# Reading substitutions in a minibinder against RelE

The binder covers a surface of the bacterial addiction module toxin RelE made of one face of a helix, parts of the strands and several loops. Hydrophobic side chains lie there among polar and charged ones, many of them basic. The binder is a 63-residue miniprotein with two helices.

Target sequence: MTMNFDEVPEFQKELKRLAKKYKSLHDDLQEFRNVVSAVPLGNSKHFNVITKTEVLHIVKARLFCRYLKGASLRIIYAYFEQTLHIEFIELYYKGDKESEDNSRIKEYLINHQN

Starting binder sequence: DDEEEDMEEYFLEAIEALRQALERLKARGSSEEDREEIEKLERALRRLMRRYRRWKRYRKERE

Predicted starting complex, target first:
């Protein structure tokens, strides 16, 4: 049973920008992929299911980065249980903004309706 | 400090989740795909434990 991962273009841009500052970020993200492959919805303490539809869950999670103190990064993803698929939607440093972009989540949900 | 406690819980919960997934596969697994998944999870668990130890050392250096 193998989890498949995709990334929306905006996430790819954010990852590229942040990885220039935080050299371990690609490794940190790979560790995150390994964890969510085993626990896609995680434990409610570090993972927050923002929205659930008939086909997906939108989850906000903390992402550890070696070069940042604590769990200062936030990652938003969609989990498609039926197809074992995760798509990363947003990646941000908590110091740069306080919360995720709800407009991007709404647009994502509109584009992935049944 | 709340974030540091949250990070330890993050690591410990992820480690336990991988251990449980691994135990289920070992108890069930007899196929080639199961064996490959077992090896993948064992590697992931080992790497995660190493990351946890490094994080704990970083935390102590701040004290």
């Amino acid at each position: 049973m193998t989890m498949n991962f995709d990334e929306v273009p905006e996430f790819q841009k954010e990852l590229k920008r942040l990885a220039k500052k935080y050299k371990s970020l690609h490794d940190d993200l790979q560790e995150f992929r390994n964890v969510v492959s085993a626990v896609p919805l995680g434990n409610s303490k570090h993972f927050n299911v923002i929205t659930k539809t008939e086909v997906l869950h939108i989850v906000k999670a903390r992402l550890f980065c070696r070069y940042l103190k604590g769990a200062s990064l936030r990652i938003i993803y969609a989990y498609f249980e039926q197809t074992l698929h995760i798509e990363f939607i947003e990646l941000y440093y908590k110091g740069d903004k306080e919360s995720e972009d709800n407009s991007r989540i709404k647009e994502y949900l509109i584009n992935h309706q049944n | 400090d709340d974030e540091e406690e949250d990070m330890e819980e993050y690591f410990l919960e992820a480690i336990e989740a991988l251990r449980q997934a691994l135990e289920r596969l070992k108890a069930r697994g007899s196929s080639e795909e199961d064996r490959e998944e077992i090896e993948k999870l064992e590697r992931a668990l080992r790497r995660l434990m190493r990351r946890y130890r490094r994080w704990k050392r970083y935390r102590k250096e701040r004290e």

All structures and outcomes here are model predictions, and none comes from an experiment. Each trial makes substitutions in the best binder so far, called the parent, and is compared with it.

## Trial 1

How does Met7Thr + Glu9Asp + Tyr58Trp compare with the starting design?

Result: It ranks higher. The starting design has no reliable placement on RelE, whereas the variant settles into one. In binder helix 1, Thr7 rests against target Phe64 and Gly70 and hydrogen-bonds to the backbone of Ala71, while Asp9 forms a salt bridge with target Lys45. In helix 2, Trp58 lies against target Lys69. Their separate contributions are unknown, and all three are carried forward.

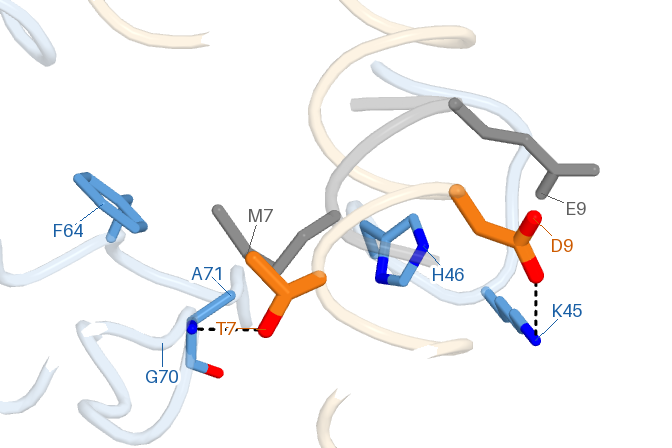
Met7Thr and Glu9Asp near target Lys45, Phe64, Gly70 and Ala71, with old side chains gray, new ones orange and target residues blue. Only one of the repeated predictions is pictured each time, with dashes for its possible hydrogen bonds; the discussion ignores those that don't recur across predictions.

## Trial 2

What does Asp6Ala + Glu13Met + Arg47Leu do?

Result: The ranking hardly moves, and the parent stays. The binder gives up salt bridges to target Arg62 and Glu31 and a hydrogen bond to Ser44. It also shifts, with Met13 meeting target Phe47, and binder Tyr10 and Ala14 reaching target Val35. New hydrophobic contacts may offset the lost polar ones.

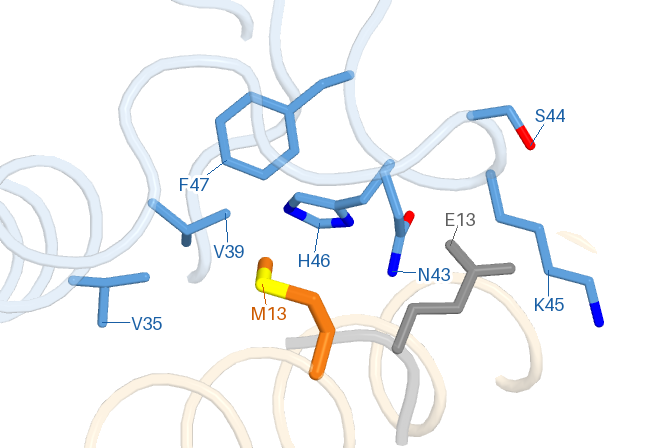
Glu13Met with target Val35, Ser44, His46 and Phe47.

## Trial 3

Is Thr7Ile + Glu13Asp + Arg47Ser expected to help or hurt?

Result: It is expected to hurt and is dropped. In the parent, Thr7 hydrogen-bonds to the target Ala71 backbone, Glu13 to target Ser44, and Arg47 pairs with target Glu31. Isoleucine lacks a hydroxyl and serine a charge, but the variant cannot be placed reliably, so the cause remains open.

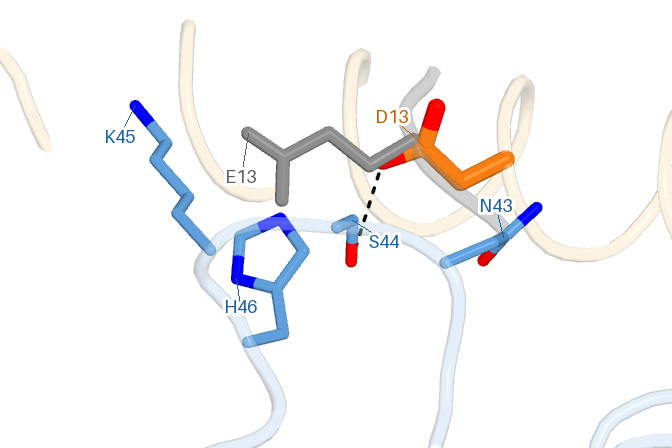
Glu13Asp beside target Asn43, Ser44, Lys45 and His46.

## Trial 4

How does Leu18Asp, in helix 1, fare?

Result: It ranks far worse and is discarded. Binder Leu18 sits against Val35 on the target helix, and with aspartate no dependable pose emerges. A charged group probably pays a steep price for shedding water beside this hydrophobic patch.

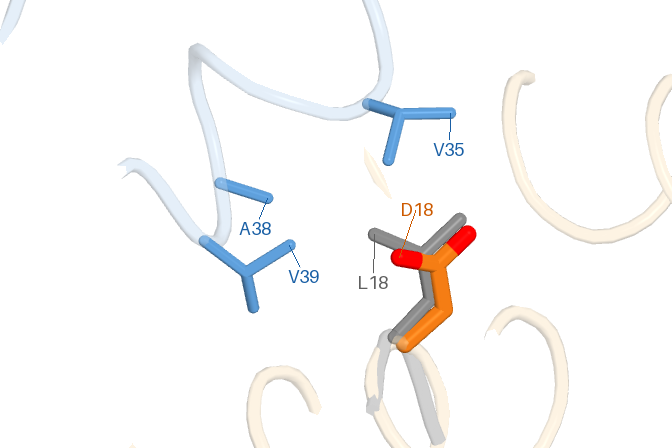
Leu18Asp, laid onto the parent's pose, near target Val35, Ala38 and Val39.

## Trial 5

What happens with Glu13Asp alone?

Result: It ranks about level with the parent, which is retained. The shorter acid keeps the hydrogen bond to target Ser44 and adds one to His46, so this loop seems to accept either length. The setback in trial 3 therefore more likely involves Thr7Ile, Arg47Ser or the combination.

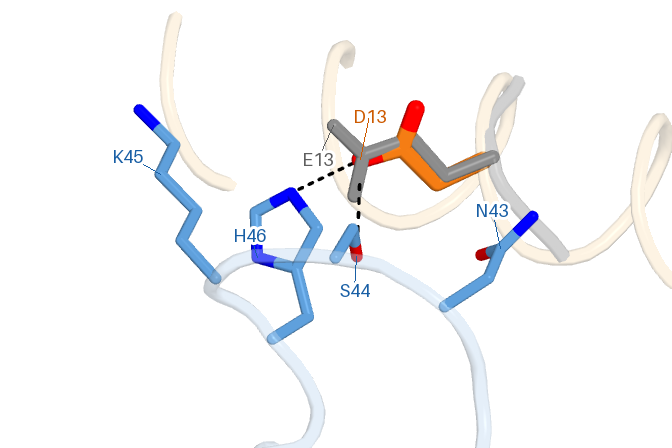
Glu13Asp with the target stretch from Asn43 to His46.

## Trial 6

Where does Leu18Val + Arg47Gln rank?

Result: Lower than the parent, so neither substitution is kept. The variant's position on the target is uncertain. Valine may be too short to reach target Val35 as leucine does, and neutral glutamine cannot form the salt bridge with target Glu31. Either could matter.

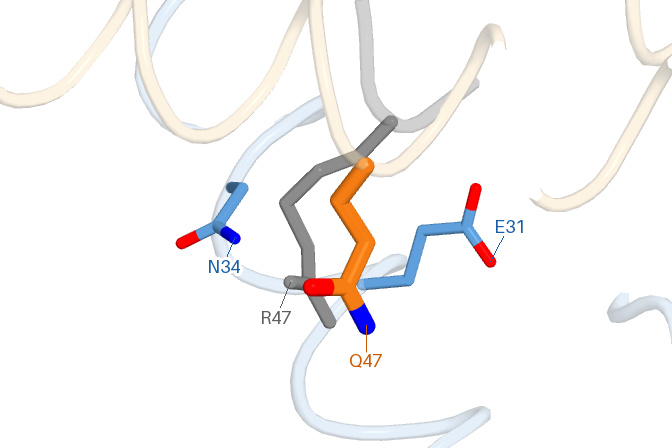
Arg47Gln near target Glu31 and Asn34.

## Trial 7

What follows from lengthening an acid with Asp6Glu?

Result: The modelled interaction is essentially unchanged, and the parent stands. Binder Asp6 pairs with target Arg62, while glutamate also reaches Arg74 and Lys94. The extra salt bridges bring no clear gain, perhaps because exposed charges are already well satisfied by water.

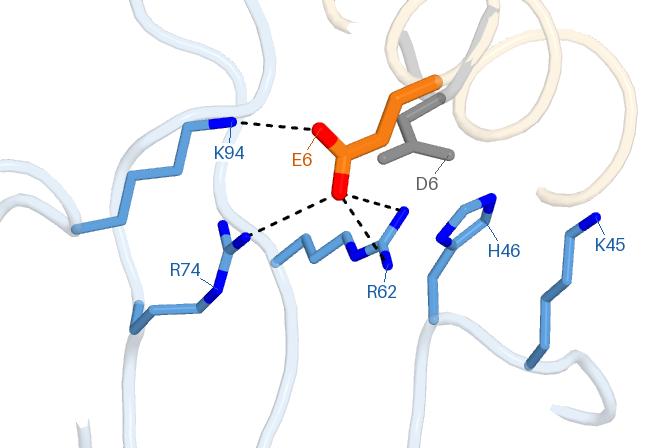
Asp6Glu among target Lys45, Arg62, Arg74 and Lys94.

## Trial 8

How does the design respond to Glu33Val + Glu37Gly + Arg47Tyr, all in helix 2?

Result: It underperforms badly in silico and is set aside. The parent's two glutamates only graze target Met1, and its Arg47 pairs with target Glu31. The variant has no trustworthy pose. Glycine may loosen the helix, and tyrosine removes a charge pair, but these effects cannot be separated.

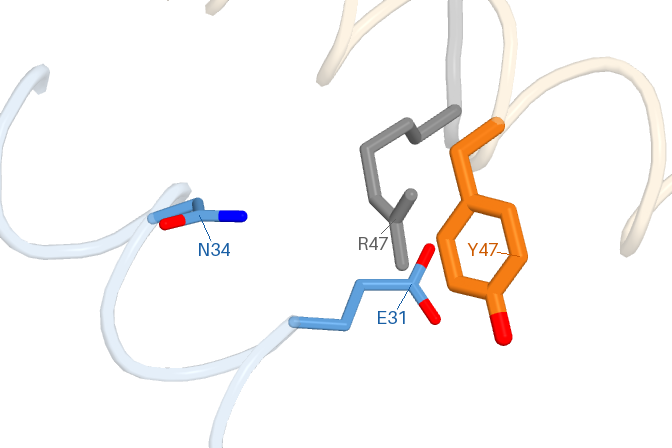
Arg47Tyr beside target Glu31 and Asn34.

## Trial 9

What is the effect of Thr7Ala?

Result: The modelled interaction gets weaker, so Thr7 stays. Alanine has no hydroxyl to offer the target Ala71 backbone and less surface for Phe64 and Gly70, and the binder's placement becomes uncertain. Threonine's mix of hydrogen bonding and compact packing appears to suit this loop.

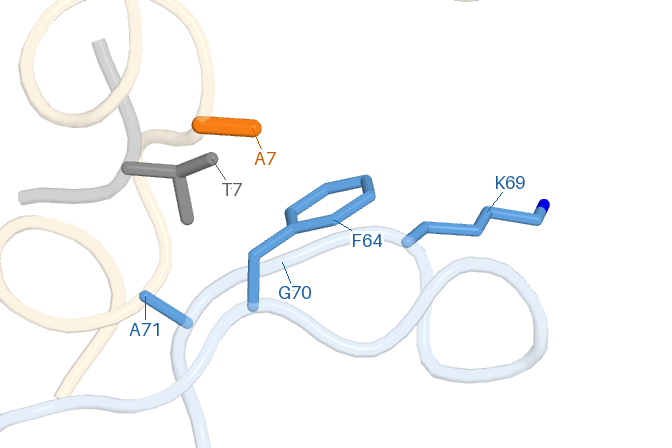
Thr7Ala with target Phe64, Lys69, Gly70 and Ala71.

## Trial 10

Does Glu37Ile change the ranking?

Result: It ranks worse and is not kept. Binder Glu37 only brushes target Met1, yet the variant loses its well-defined pose. The contacts do not explain this result.

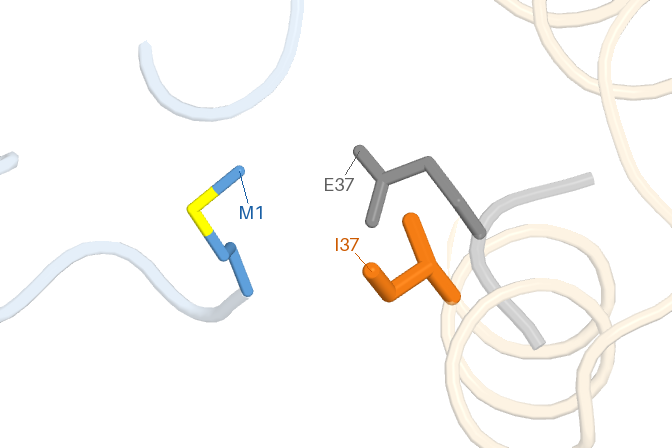
Glu37Ile near target Met1.

## Trial 11

How does Asp6Glu + Tyr10Gln + Arg47His compare with the parent?

Result: It ranks far lower, and the parent remains. Binder Tyr10 nestles among target His46, Arg62, Phe64 and Ala71, with a backbone hydrogen bond to His46. Losing its broad ring could explain why no convincing pose is found. Asp6Glu alone is neutral, but Arg47His also replaces the partner of target Glu31, so Tyr10Gln cannot take all the blame.

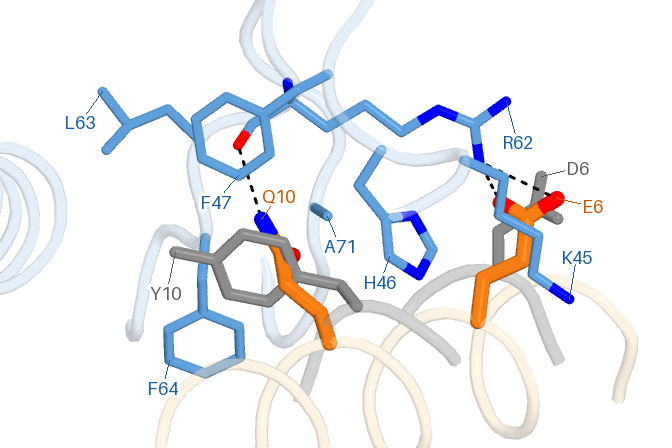
Tyr10Gln and Asp6Glu amid target His46, Arg62, Phe64 and Ala71.

## Trial 12

What does Arg51Thr, in helix 2, do?

Result: It outperforms the parent in silico and replaces it. Binder Arg51 forms a salt bridge with target Asp28 and leans on Glu31 and Phe64. Threonine keeps that packing and hydrogen-bonds to target Glu31 and Arg66. The Asp28 bridge goes, as does the one between binder Arg47 and target Glu31. A small, neutral hydroxyl group plausibly suits a spot flanked by both an acid and a base.

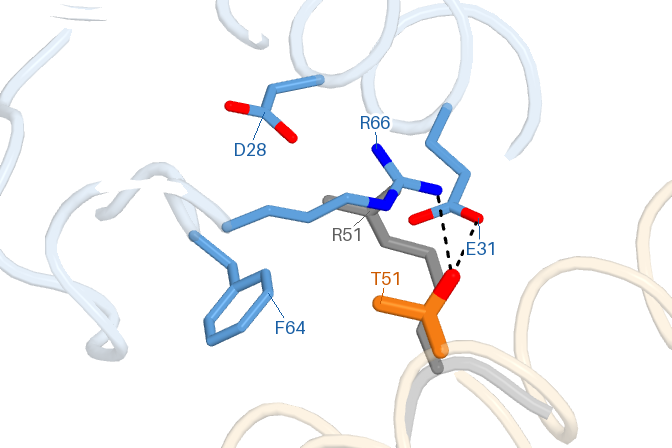
Arg51Thr with target Asp28, Glu31, Phe64 and Arg66.

## Trial 13

Is Asp6Thr expected to help or hurt?

Result: It is expected to help greatly and joins the parent. Binder Asp6, by now paired with target Lys45 and Arg62, gives way to a threonine that simply rests against Arg62. Hydrogen bonds appear nearby, from binder Asp9 to target His46, Tyr10 to the target Arg62 backbone, and Glu13 to the target Lys45 backbone. Threonine may let helix 1 seat itself better, outweighing the lost salt bridges.

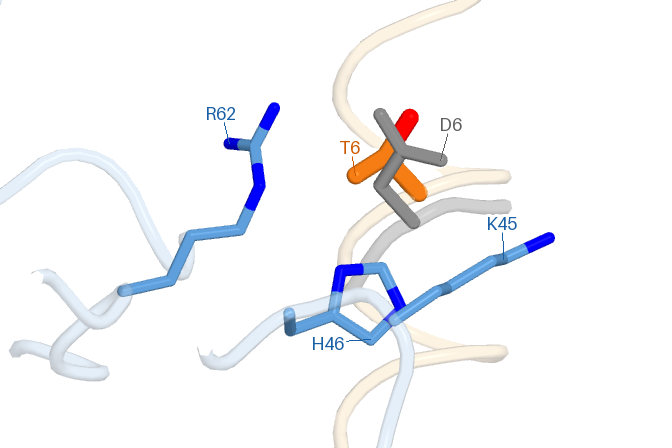
Asp6Thr beside target Lys45, His46 and Arg62.

## Trial 14

How does Ala14Leu + Leu48Phe, one substitution in each helix, fare?

Result: The modelled interaction gets stronger, and both are carried forward. Binder Ala14 has no lasting contact, whereas leucine reaches target Val35, Gly42 and Phe47. Binder Phe48 keeps the contact with target Glu31 and adds Val35. Fuller coverage of this hydrophobic patch seems to outweigh the contacts lost between binder Tyr10 and target Phe64 and between binder Ala17 and target Val39. The credit belongs to the pair.

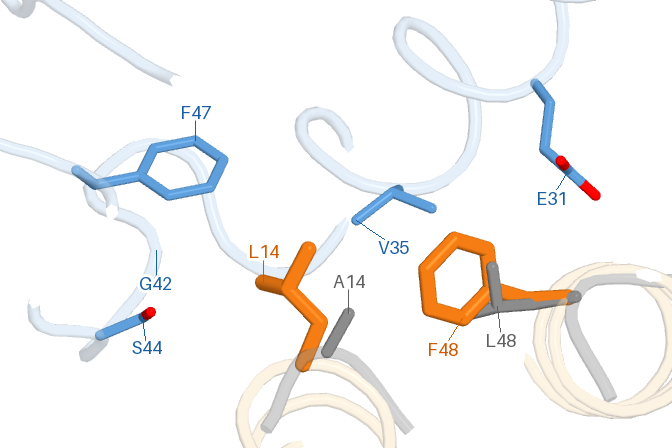
Ala14Leu and Leu48Phe with target Glu31, Val35, Gly42 and Phe47.

## Trial 15

What happens with Ala44Ile, in helix 2?

Result: It ranks about the same and is not adopted. Alanine only skims target Asn34, while isoleucine presses against Asn34 and Val35. However, binder Glu13 loses its hydrogen bonds to target Ser44 and Lys45, and binder Leu41 leaves target Ala38. The gains and losses may cancel.

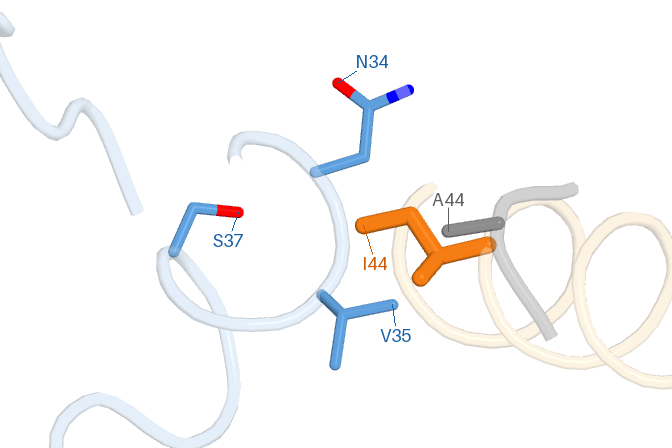
Ala44Ile near target Asn34, Val35 and Ser37.

## Trial 16

Where does Leu18Met rank?

Result: Roughly alongside the parent, which keeps its leucine. Methionine still meets target Val35 and extends to Val39, and binder Glu37 gains contact with target Met1. Set against the aspartate and valine variants, this suggests that the position suits a hydrophobic side chain with enough reach.

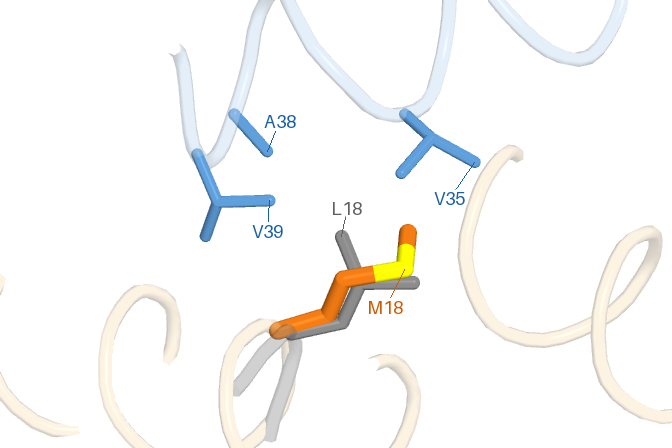
Leu18Met beside target Val35, Ala38 and Val39.

## Trial 17

What is the effect of Glu4Asn + Tyr52Phe?

Result: It makes little difference in silico, and the parent is unchanged. Neither position engages the target consistently, before or after. Binder Glu13 loses its hydrogen bond to target Ser44, and binder Leu14 its contact with target Gly42, at no evident cost.

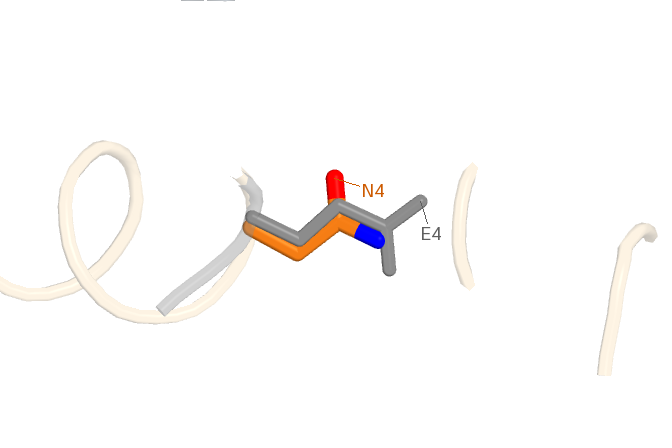
Glu4Asn, with no target residue close enough to be drawn.

## Trial 18

How does Thr6Glu + Thr7Ile + Phe48Leu compare with the parent?

Result: The modelled interaction gets weaker, and the variant is dropped. Binder Glu6 forms a salt bridge with target Arg62. Ile7 still touches target Phe64 and Gly70 but lacks the hydrogen bond to Ala71, and Leu48 scarcely reaches target Glu31 and Val35. Elsewhere, binder Tyr10 trades target Ala71 for Phe64, Glu3 parts from target Lys94, and Leu14 from target Gly42. Any of the three substitutions could contribute.

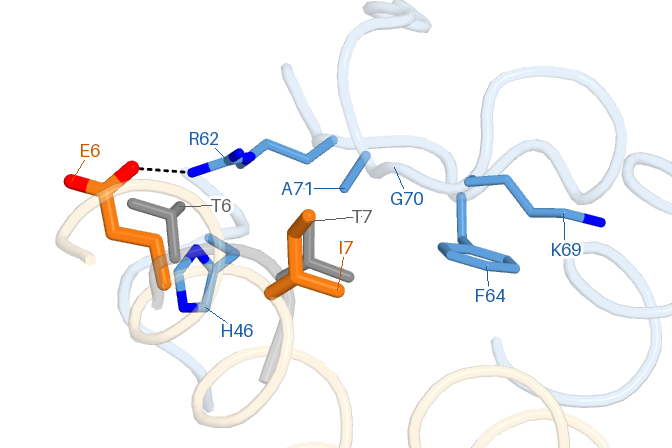
Thr7Ile and Thr6Glu with target Arg62, Phe64, Gly70 and Ala71.

## The final design

The best design is the one from trial 14. It carries Asp6Thr + Met7Thr + Glu9Asp + Ala14Leu + Leu48Phe + Arg51Thr + Tyr58Trp, ranks far higher than the start, and has a confidently predicted interface.

Final binder sequence: DDEEETTEDYFLELIEALRQALERLKARGSSEEDREEIEKLERALRRFMRTYRRWKRWRKERE

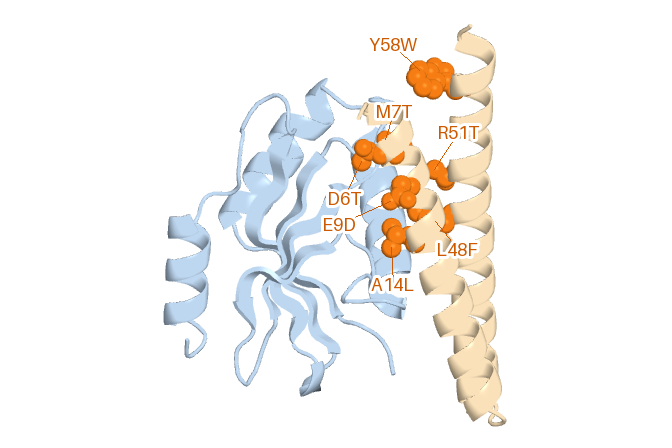
The final complex, with the target pale blue, the binder pale orange and side chains that differ from the start as orange spheres.

## What RelE wants from a binder

Along helix 1, the predictions favor compact side chains and hydrogen bonds to the target's loops. Binder Thr6 lies against target Arg62, and Thr7 combines packing on target Phe64 with a bond to the Ala71 backbone. An aromatic Tyr10 fits among target His46, Arg62 and Ala71, while acids at binder positions 9 and 13 engage the target loop from Ser44 to His46.

Around target Val35, they favor sizeable hydrophobic side chains: Leu14 together with Phe48, and leucine or methionine at position 18. Further along helix 2, a small polar Thr51 links target Glu31 and Arg66. Binder Trp55 and Trp58 cover target Lys69, though neither is tested alone.

The predictions argue against an acid at binder position 18, alanine at 7 and isoleucine at 37, and, less directly, against losing the ring at 10. Extra contacts alone are a poor guide: more salt bridges at position 6 and more bulk at 44 leave the ranking where it is.